The target is a zinc-binding protein from Pseudomonas.

Target sequence: MITAMNTAVWEATEHGVGRLDVVLEGKTLEFEFDSPAMNIVGFEHVATSDEDKAKVAKARELLLKPNALFSIADAANCSATSVKLESPLFGDKDDDHDEHAKGGDADHHEHSEIHGHYKFVCDAPAVLKRLDLSQIFKTFPDTKKLQVQLISPGGQSGAEVIAANPTLKF

Starting minibinder sequence: PTINVAEFGGNFAAIYEWLVENAGTEGEFERLFEEAAAQLSPHDQKRFRRLMVLFRRNDPDFLERLRARRQ

Predicted starting complex, target first:
Amino acid sequence: MITAMNTAVWEATEHGVGRLDVVLEGKTLEFEFDSPAMNIVGFEHVATSDEDKAKVAKARELLLKPNALFSIADAANCSATSVKLESPLFGDKDDDHDEHAKGGDADHHEHSEIHGHYKFVCDAPAVLKRLDLSQIFKTFPDTKKLQVQLISPGGQSGAEVIAANPTLKF
Amino acid sequence: PTINVAEFGGNFAAIYEWLVENAGTEGEFERLFEEAAAQLSPHDQKRFRRLMVLFRRNDPDFLERLRARRQ
Repeated sequence: MITAMNTAVWEATEHGVGRLDVVLEGKTLEFEFDSPAMNIVGFEHVATSDEDKAKVAKARELLLKPNALFSIADAANCSATSVKLESPLFGDKDDDHDEHAKGGDADHHEHSEIHGHYKFVCDAPAVLKRLDLSQIFKTFPDTKKLQVQLISPGGQSGAEVIAANPTLKF
Repeated sequence: PTINVAEFGGNFAAIYEWLVENAGTEGEFERLFEEAAAQLSPHDQKRFRRLMVLFRRNDPDFLERLRARRQ
């Protein structure tokens, strides 16, 4: 009945919910993407089976294609200058197997996360009037919502974006 | 004034706007900013601090807006 005062403001790692920061300053367009692994690969445990490893490899491949993932308009002529992905799932191939092989962690979720930082320089940034984030939801169907923070010449805002309303207006 | 970040539902831009609207000086803005940050998890504090720098950098009327609040 009476519950703790814990709120959504200090925690955005709920399953199905990802975080995206979009920053357009001058000709520089940056994305900071942060998501529970569950939203991206469909699990949060260490990938030990060949099937899980294939899911991780495919997710990494898709996350390395930010122009398609964020539907960046070709007319803006944006070129990636940095793409950085970080996750325990990508970097711990030679992990201590016993620590990660205790069986299912469903009862005591340790949320493995995927972090992406993308930086572009755009020749014509003024044509960026909006982003259609629908490809994220199509590519990663376990992602149900993005909590977005936006900084652009048009202003600063926060928005919740879902598949039914996937457009972020600059 | 005091801030309760729970009221903003993870909308850091809305927190920034509240800070600007409720601080009358840069010193009060810094105090309220640190009060807000202290209510966040360590992970969210990093994101919050980065975004607040960016919000302020992209708010050319920042000082004027603080002074208008003191009216």

All structures and all shifts in binding described here are computational predictions, and none has been checked by experiment.

## Candidate 1: L51R and D59P

Binder Leu51, in helix 3, rests against the target's Asp21 and Gln149, while binder Asp59, in the following loop, only grazes target Gln156. With L51R and D59P together, predicted affinity drops sharply.

The variant has no reliable placement on the target. A long, charged arginine may not fit the leucine's space, or proline may distort the loop, but the two effects cannot be separated. The starting design remains the current lead.

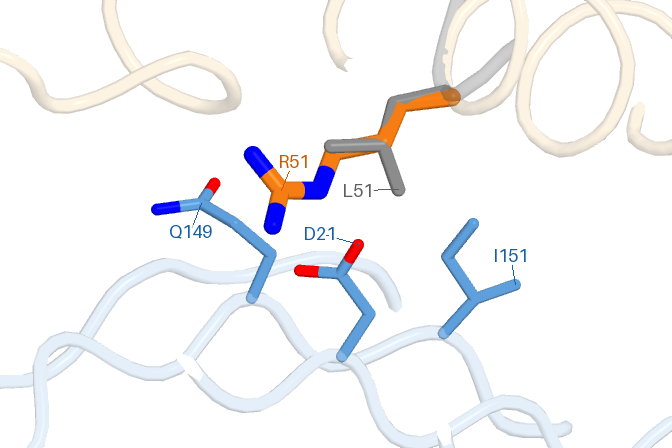
L51R, with the variant overlaid on the earlier pose, shows the old side chain in gray, the new one in orange, and target Asp21, Gln149 and Ile151 in blue. In every panel, a dashed line is a polar contact in that particular model; a bond that most other predictions lack is treated as absent in the text.

## Candidate 2: F55L

Binder Phe55, in helix 3, lies against target Ile151 and Gln156 and has a backbone hydrogen bond to the latter. As far as predicted binding goes, F55L is detrimental.

Leucine touches the same residues without the hydrogen bond, and new contacts from binder Asn11 and Ala13 do not compensate. It may fit this patch less well in this setting, so Phe55 stays.

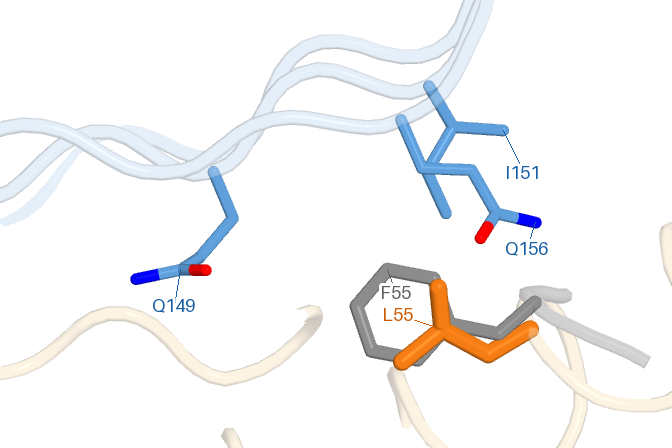
F55L is shown beside target Gln149, Ile151 and Gln156.

## Candidate 3: L54F

Binder Leu54, also in helix 3, touches only Ile151 on the target. Introduced into the current lead, L54F produces a gain in computed binding.

The ring reaches target Val23 and Glu25 as well as Ile151. Covering more of these strands probably outweighs the hydrogen bonds lost elsewhere, from binder Ala13 to target Gln149 and binder His43 to target Asp34. Binder Asn11 also gains one to the backbone of target Gly158. This becomes the current lead.

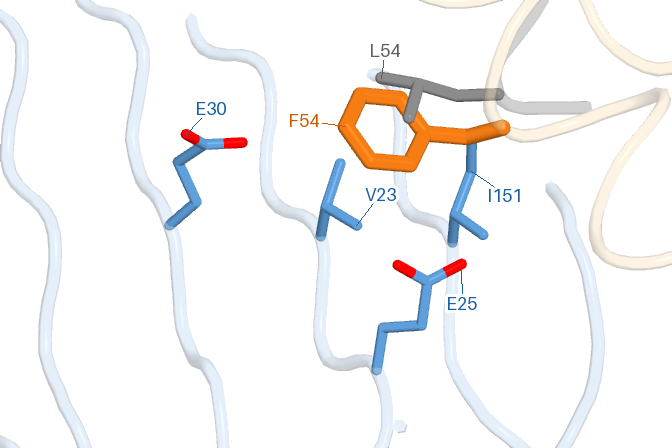
L54F is shown with target Val23, Glu25, Glu30 and Ile151.

## Candidate 4: R47I

Binder Arg47, in helix 3, forms a salt bridge with target Asp21, hydrogen bonds to the backbone of target Gln147, and lies along target Arg19 despite their like charges. The R47I variant is predicted to bind far less strongly.

No dependable binding mode emerges. Isoleucine removes the repulsion, but it can supply neither the salt bridge nor the hydrogen bond, which apparently matter more. Arg47 stays.

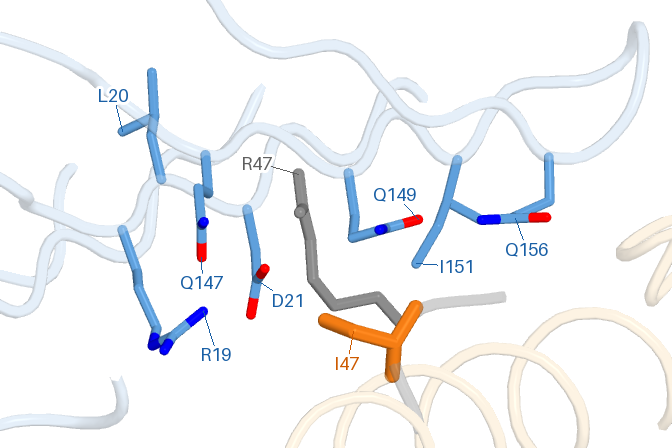
R47I is shown among target residues including Arg19, Asp21 and Gln147.

## Candidate 5: F55L with Phe54 present

F55L now goes into the lead carrying Phe54, where binder Phe55 sits against target Ile151 and Gln156. The mutation is expected to weaken the complex.

Leucine keeps both partners, so the contacts do not explain the loss. A subtle difference in fit is possible. The current lead is unchanged.

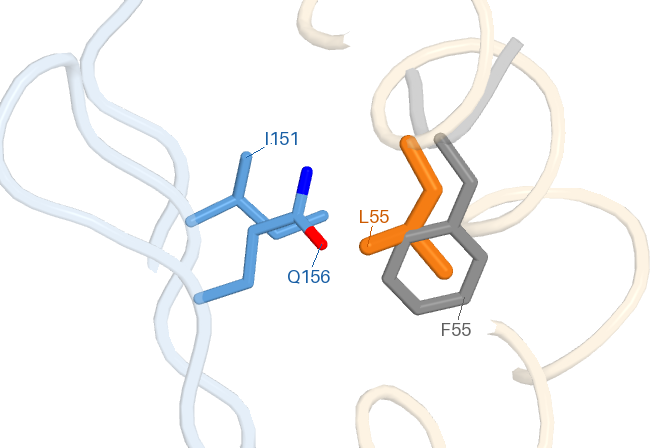
F55L is shown next to target Ile151 and Gln156.

## Candidate 6: R50Y

Binder Arg50, in helix 3, makes salt bridges with the target's Asp21 and Glu32. Predicted affinity for the R50Y variant goes down.

Tyrosine hydrogen bonds to target Glu30 instead, and binder Asn58 loses its hydrogen bond to target Glu25. A neutral hydroxyl is probably a poor substitute for a positive charge on such an acidic patch. Arg50 is kept.

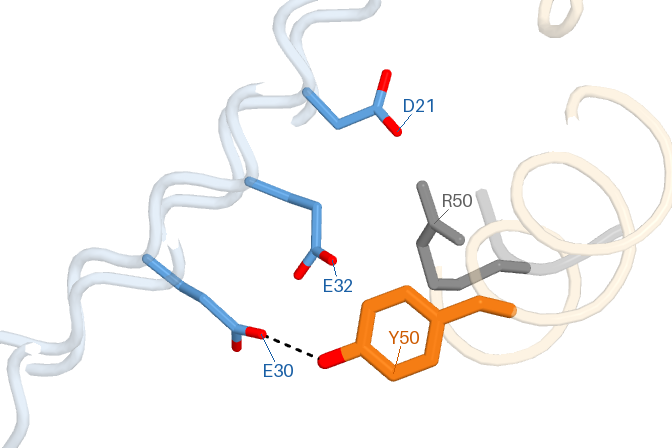
R50Y is shown with target Asp21, Glu30 and Glu32.

## Candidate 7: F54Y and F55V

Binder Phe54 covers target Val23, Glu25 and Ile151, and its neighbor Phe55 meets target Ile151 and Gln156. For predicted binding, combining F54Y and F55V is highly detrimental.

Both replacements keep those partners, but binder Arg50 no longer lies against target Glu32, and binder Asn58 loses its hydrogen bond to target Glu25. The added hydroxyl may be awkward to accommodate, or valine may be too short and too unfavorable in a helix. Neither is tested alone, and neither is kept.

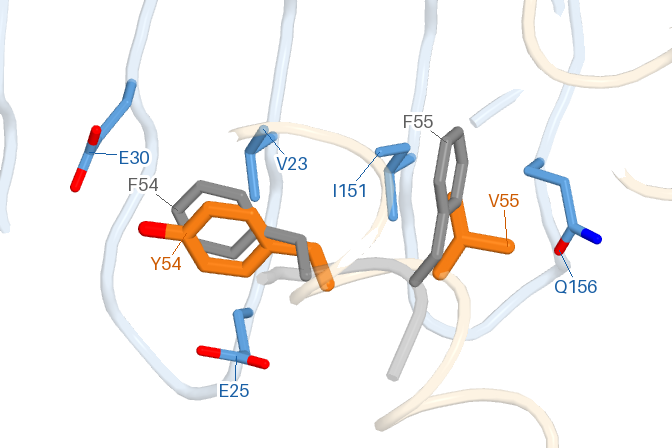
F54Y and F55V are shown with target Val23, Glu25, Glu30, Ile151 and Gln156.

## Candidate 8: F55M

F55M replaces the binder ring that contacts target Ile151 and Gln156. In the current lead, it produces a gain in modelled binding.

Methionine touches the same pair, but binder Asn58 trades its hydrogen bond with target Glu25 for bonds to target Gln156 and the backbone of target Ser152. The flexible, unbranched side chain may let the end of the helix settle more comfortably. The current lead now carries L54F and F55M.

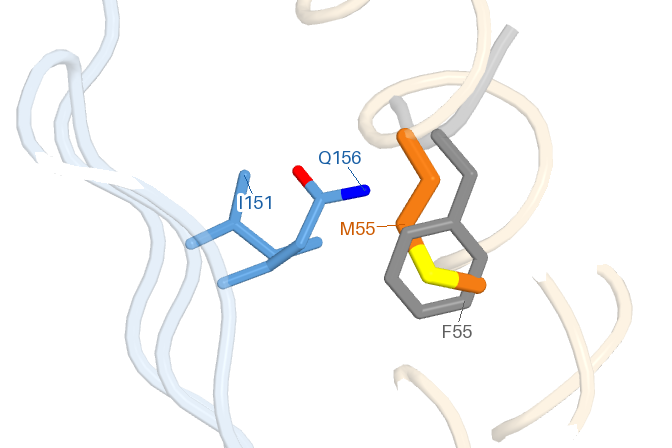
F55M is shown against target Ile151 and Gln156.

## Candidate 9: M55A and R57M

Binder Met55 contacts target Ile151 and Gln156, while binder Arg57, late in helix 3, forms a salt bridge with target Glu25. With M55A and R57M, the variant is expected to bind much less strongly.

Ala55 no longer reaches Ile151, and Met57 only brushes Glu25. Binder Asn58 also loses its contact with Ile151 and its hydrogen bond to Gln156. Lost nonpolar coverage and the lost charge pair could both contribute, in unknown proportions. Both mutations are dropped.

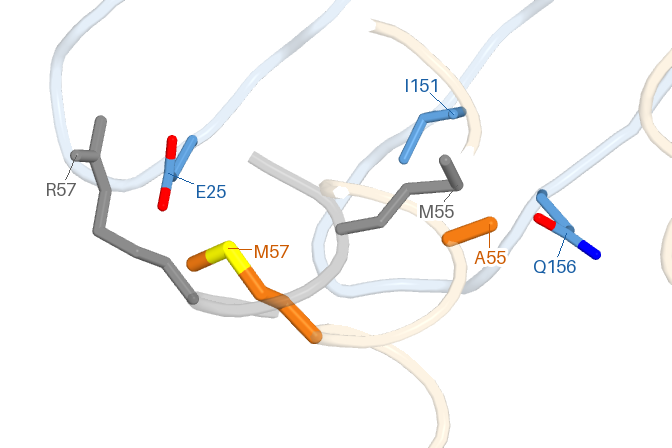
M55A and R57M are shown with target Glu25, Ile151 and Gln156.

## Candidate 10: F12T

Binder Phe12, in helix 1, leans on target Gln149 and makes a backbone hydrogen bond with it. F12T is expected to weaken the complex greatly.

Threonine keeps both interactions, but the binder shifts position. Its Gly10 and Asn11 lose their hydrogen bonds to target Gln149 and Gly158, while its Ile15 and Leu40 come up against target Trp10. The large ring probably helps hold this region in place in a way a small polar side chain cannot. Phe12 stays.

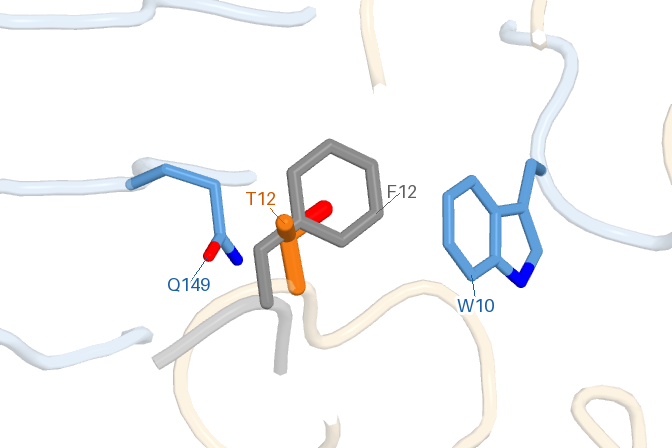
F12T is shown with target Trp10 and Gln149.

## Candidate 11: F54I and M55F

Binder Phe54 spans target Val23, Glu25 and Ile151, with Met55 beside it on target Ile151 and Gln156. Predicted affinity falls for the variant carrying F54I and M55F.

Ile54 misses Glu25, while Phe55 keeps the methionine's partners. Binder Leu51 also loses contact with target Asp21 and Ile151. Undoing the favorable F55M plausibly costs something, so the smaller residue at 54 cannot be assigned all the blame. The current lead stands.

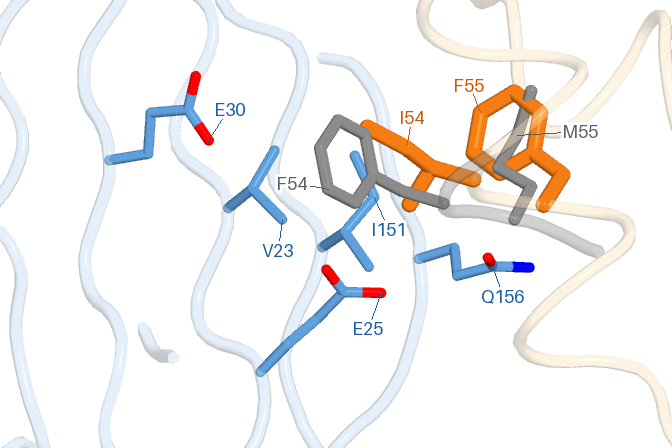
F54I and M55F are shown with target Val23, Glu25, Glu30, Ile151 and Gln156.

## Candidate 12: R47G

R47G removes the binder side chain that pairs with target Asp21, runs along target Arg19 and bonds to the backbone of target Gln147. Its predicted effect on binding is severely detrimental.

The binder's position becomes uncertain. Glycine tends to loosen helices, but isoleucine gave the same result, so losing the arginine's interactions is the simpler explanation. The mutation is discarded.

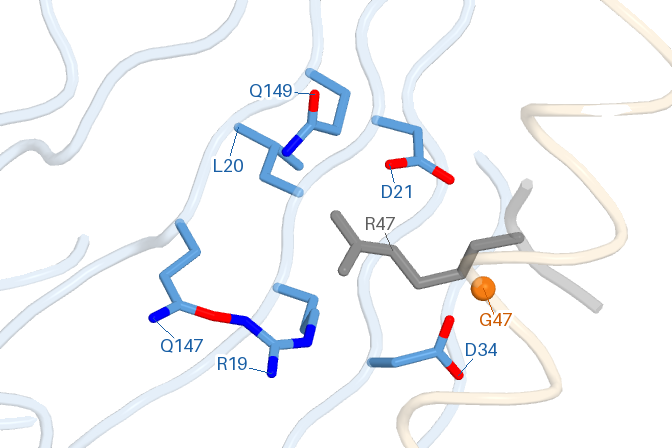
R47G is shown among target residues including Arg19, Asp21 and Gln147.

## Candidate 13: M55I

Binder Met55 lies against target Ile151 and Gln156. Placed in the current lead, M55I produces a loss in computed binding.

Isoleucine touches the same residues, so the contacts offer no explanation. Its branch next to the backbone may make it less adaptable in this helix than methionine. Met55 is retained.

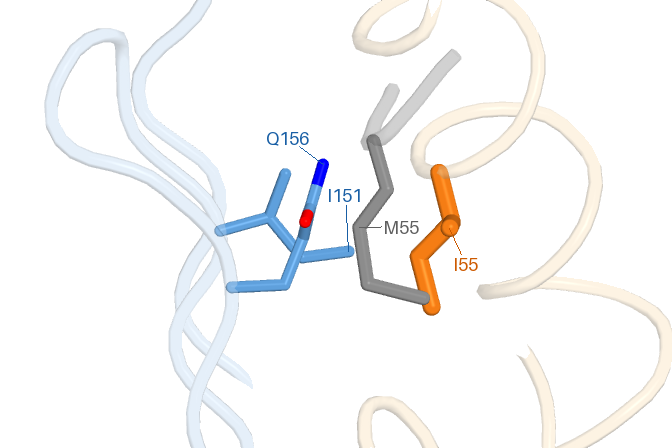
M55I is shown beside target Ile151 and Gln156.

## Candidate 14: F54V

F54V alters only the binder ring lying across target Val23, Glu25 and Ile151. The variant is predicted to bind less strongly.

Valine keeps Val23 and Ile151 but falls short of Glu25. Binder Asn58 turns toward Glu25, giving up its contacts with target Ile151, Ser152 and Gln156. Together with the leucine and isoleucine results, this suggests that position 54 benefits from a ring's reach as well as from being nonpolar. Phe54 stays.

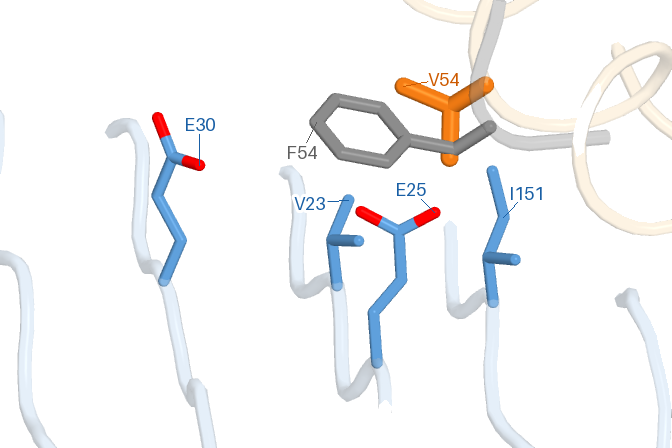
F54V is shown with target Val23, Glu25, Glu30 and Ile151.

## Candidate 15: R47Q

R47Q puts a neutral, polar side chain in place of the binder arginine that engages target Arg19, Asp21 and Gln147. It is expected to weaken the complex drastically.

The modelling yields no trustworthy arrangement of the two proteins. Glutamine can donate hydrogen bonds, but it is shorter and uncharged, so polarity alone seems insufficient. The current lead keeps Arg47.

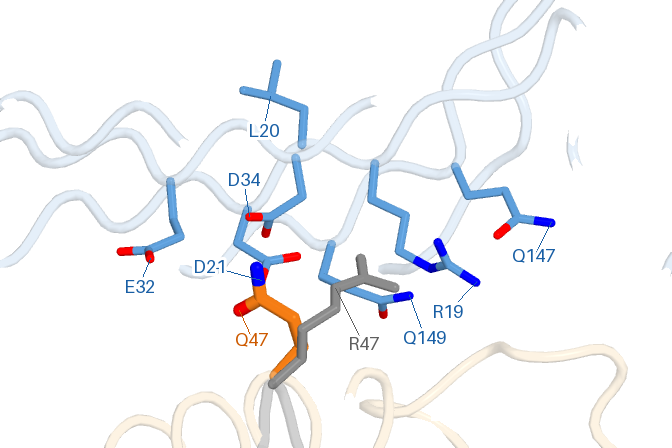
R47Q, overlaid on the earlier pose, is shown with target residues including Arg19, Asp21 and Gln147.

## Candidate 16: R47Y

R47Y places a large aromatic residue where binder Arg47 reaches target Asp21 and the Gln147 backbone, alongside target Arg19. Predicted affinity goes down steeply.

Again, no convincing bound position appears. Bulk and a hydroxyl do not seem to replace arginine's combination of length, positive charge and hydrogen bonding. The mutation is not carried forward.

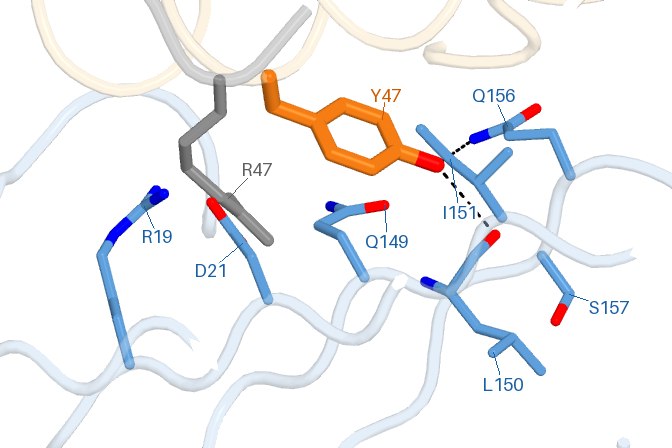
R47Y is shown with target residues including Arg19, Asp21 and Gln149.

## Candidate 17: A13P and V53P

Binder Ala13, near the start of helix 1, touches target Gln156 and Ser157, while binder Val53, in helix 3, has no consistent contact with the target. For predicted binding, A13P and V53P together are beneficial.

Pro13 keeps the alanine's partners and Pro53 makes no lasting contact, so the contacts do not account for the gain. Proline often suits a helix's first turn and might stiffen this segment, whereas it usually strains the middle of a helix. Neither mutation can be credited alone, and both enter the current lead.

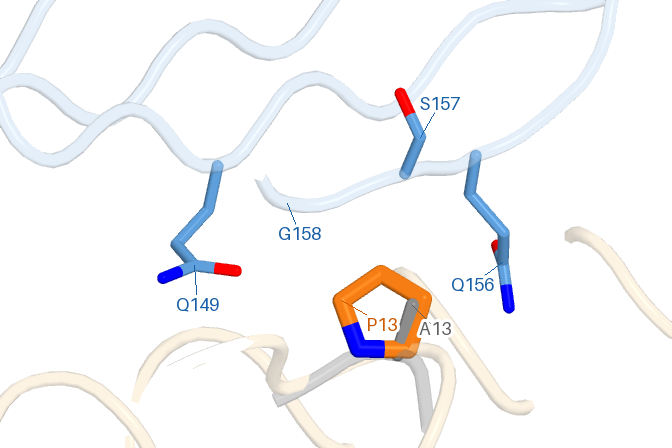
A13P is shown with target Gln149, Gln156, Ser157 and Gly158.

## Candidate 18: M55L

In the lead carrying both prolines, binder Met55 still meets target Ile151 and Gln156. Introducing M55L produces essentially no net change in modelled binding.

Leucine contacts the same residues. It trailed phenylalanine earlier, yet now roughly matches methionine, which outdid phenylalanine. The preference at 55 therefore seems to depend on the surrounding sequence. Met55 stays.

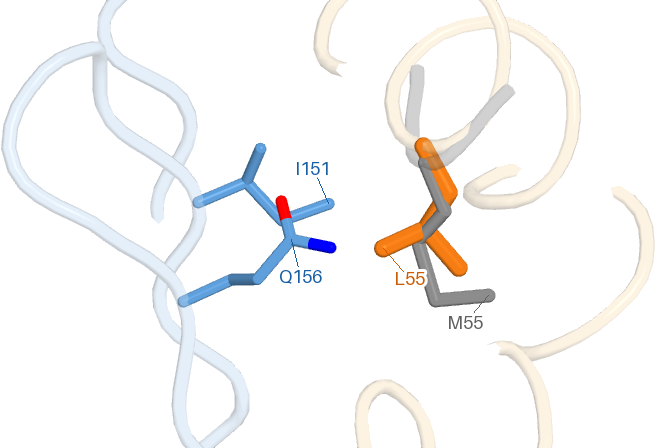
M55L is shown against target Ile151 and Gln156.

## The final design and what the target favors

The best design overall is candidate 17, carrying A13P, V53P, L54F and F55M. It is predicted to bind far better than the starting design, with a confidently modelled interface.

Final sequence: PTINVAEFGGNFPAIYEWLVENAGTEGEFERLFEEAAAQLSPHDQKRFRRLMPFMRRNDPDFLERLRARRQ

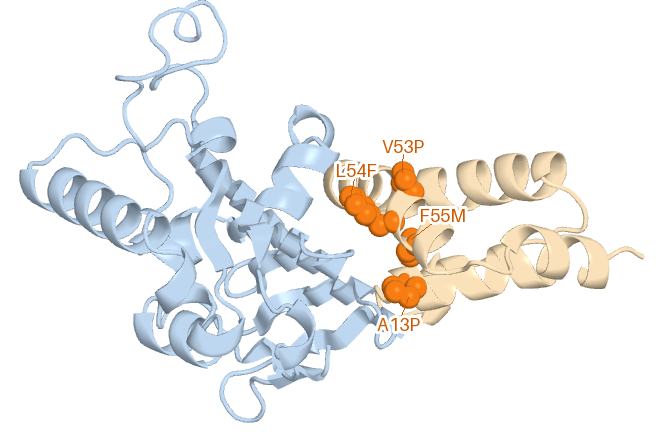
The final complex is shown with the target in pale blue, the binder in pale orange, and side chains that differ from the start as orange spheres.

The predictions favor a helix that brings positive charge to the target's acidic strand residues. Binder Arg47, paired with target Asp21 and bonded to the Gln147 backbone, looks essential among the options tried. Binder Arg50 is favored opposite target Asp21 and Glu32. Binder Arg57 pairs with target Glu25, although it was never changed alone.

Beside those charges, the predictions favor nonpolar coverage of target Ile151. Binder Leu51 contributes to it, phenylalanine at 54 extends it to target Val23 and Glu25, and methionine at 55 also meets target Gln156, with leucine comparable in the final background. Binder Asn58 adds hydrogen bonds to target Ser152 and Gln156. Near helix 1, binder Phe12 appears to support the hydrogen bonds from residues 10 to 12 to target Gln149 and Gly158. The prolines at 13 and 53 are supported only as a pair.

The predictions argue against removing the charge at binder positions 47 or 50, shrinking the rings at 12 or 54, and using a beta-branched side chain at 55.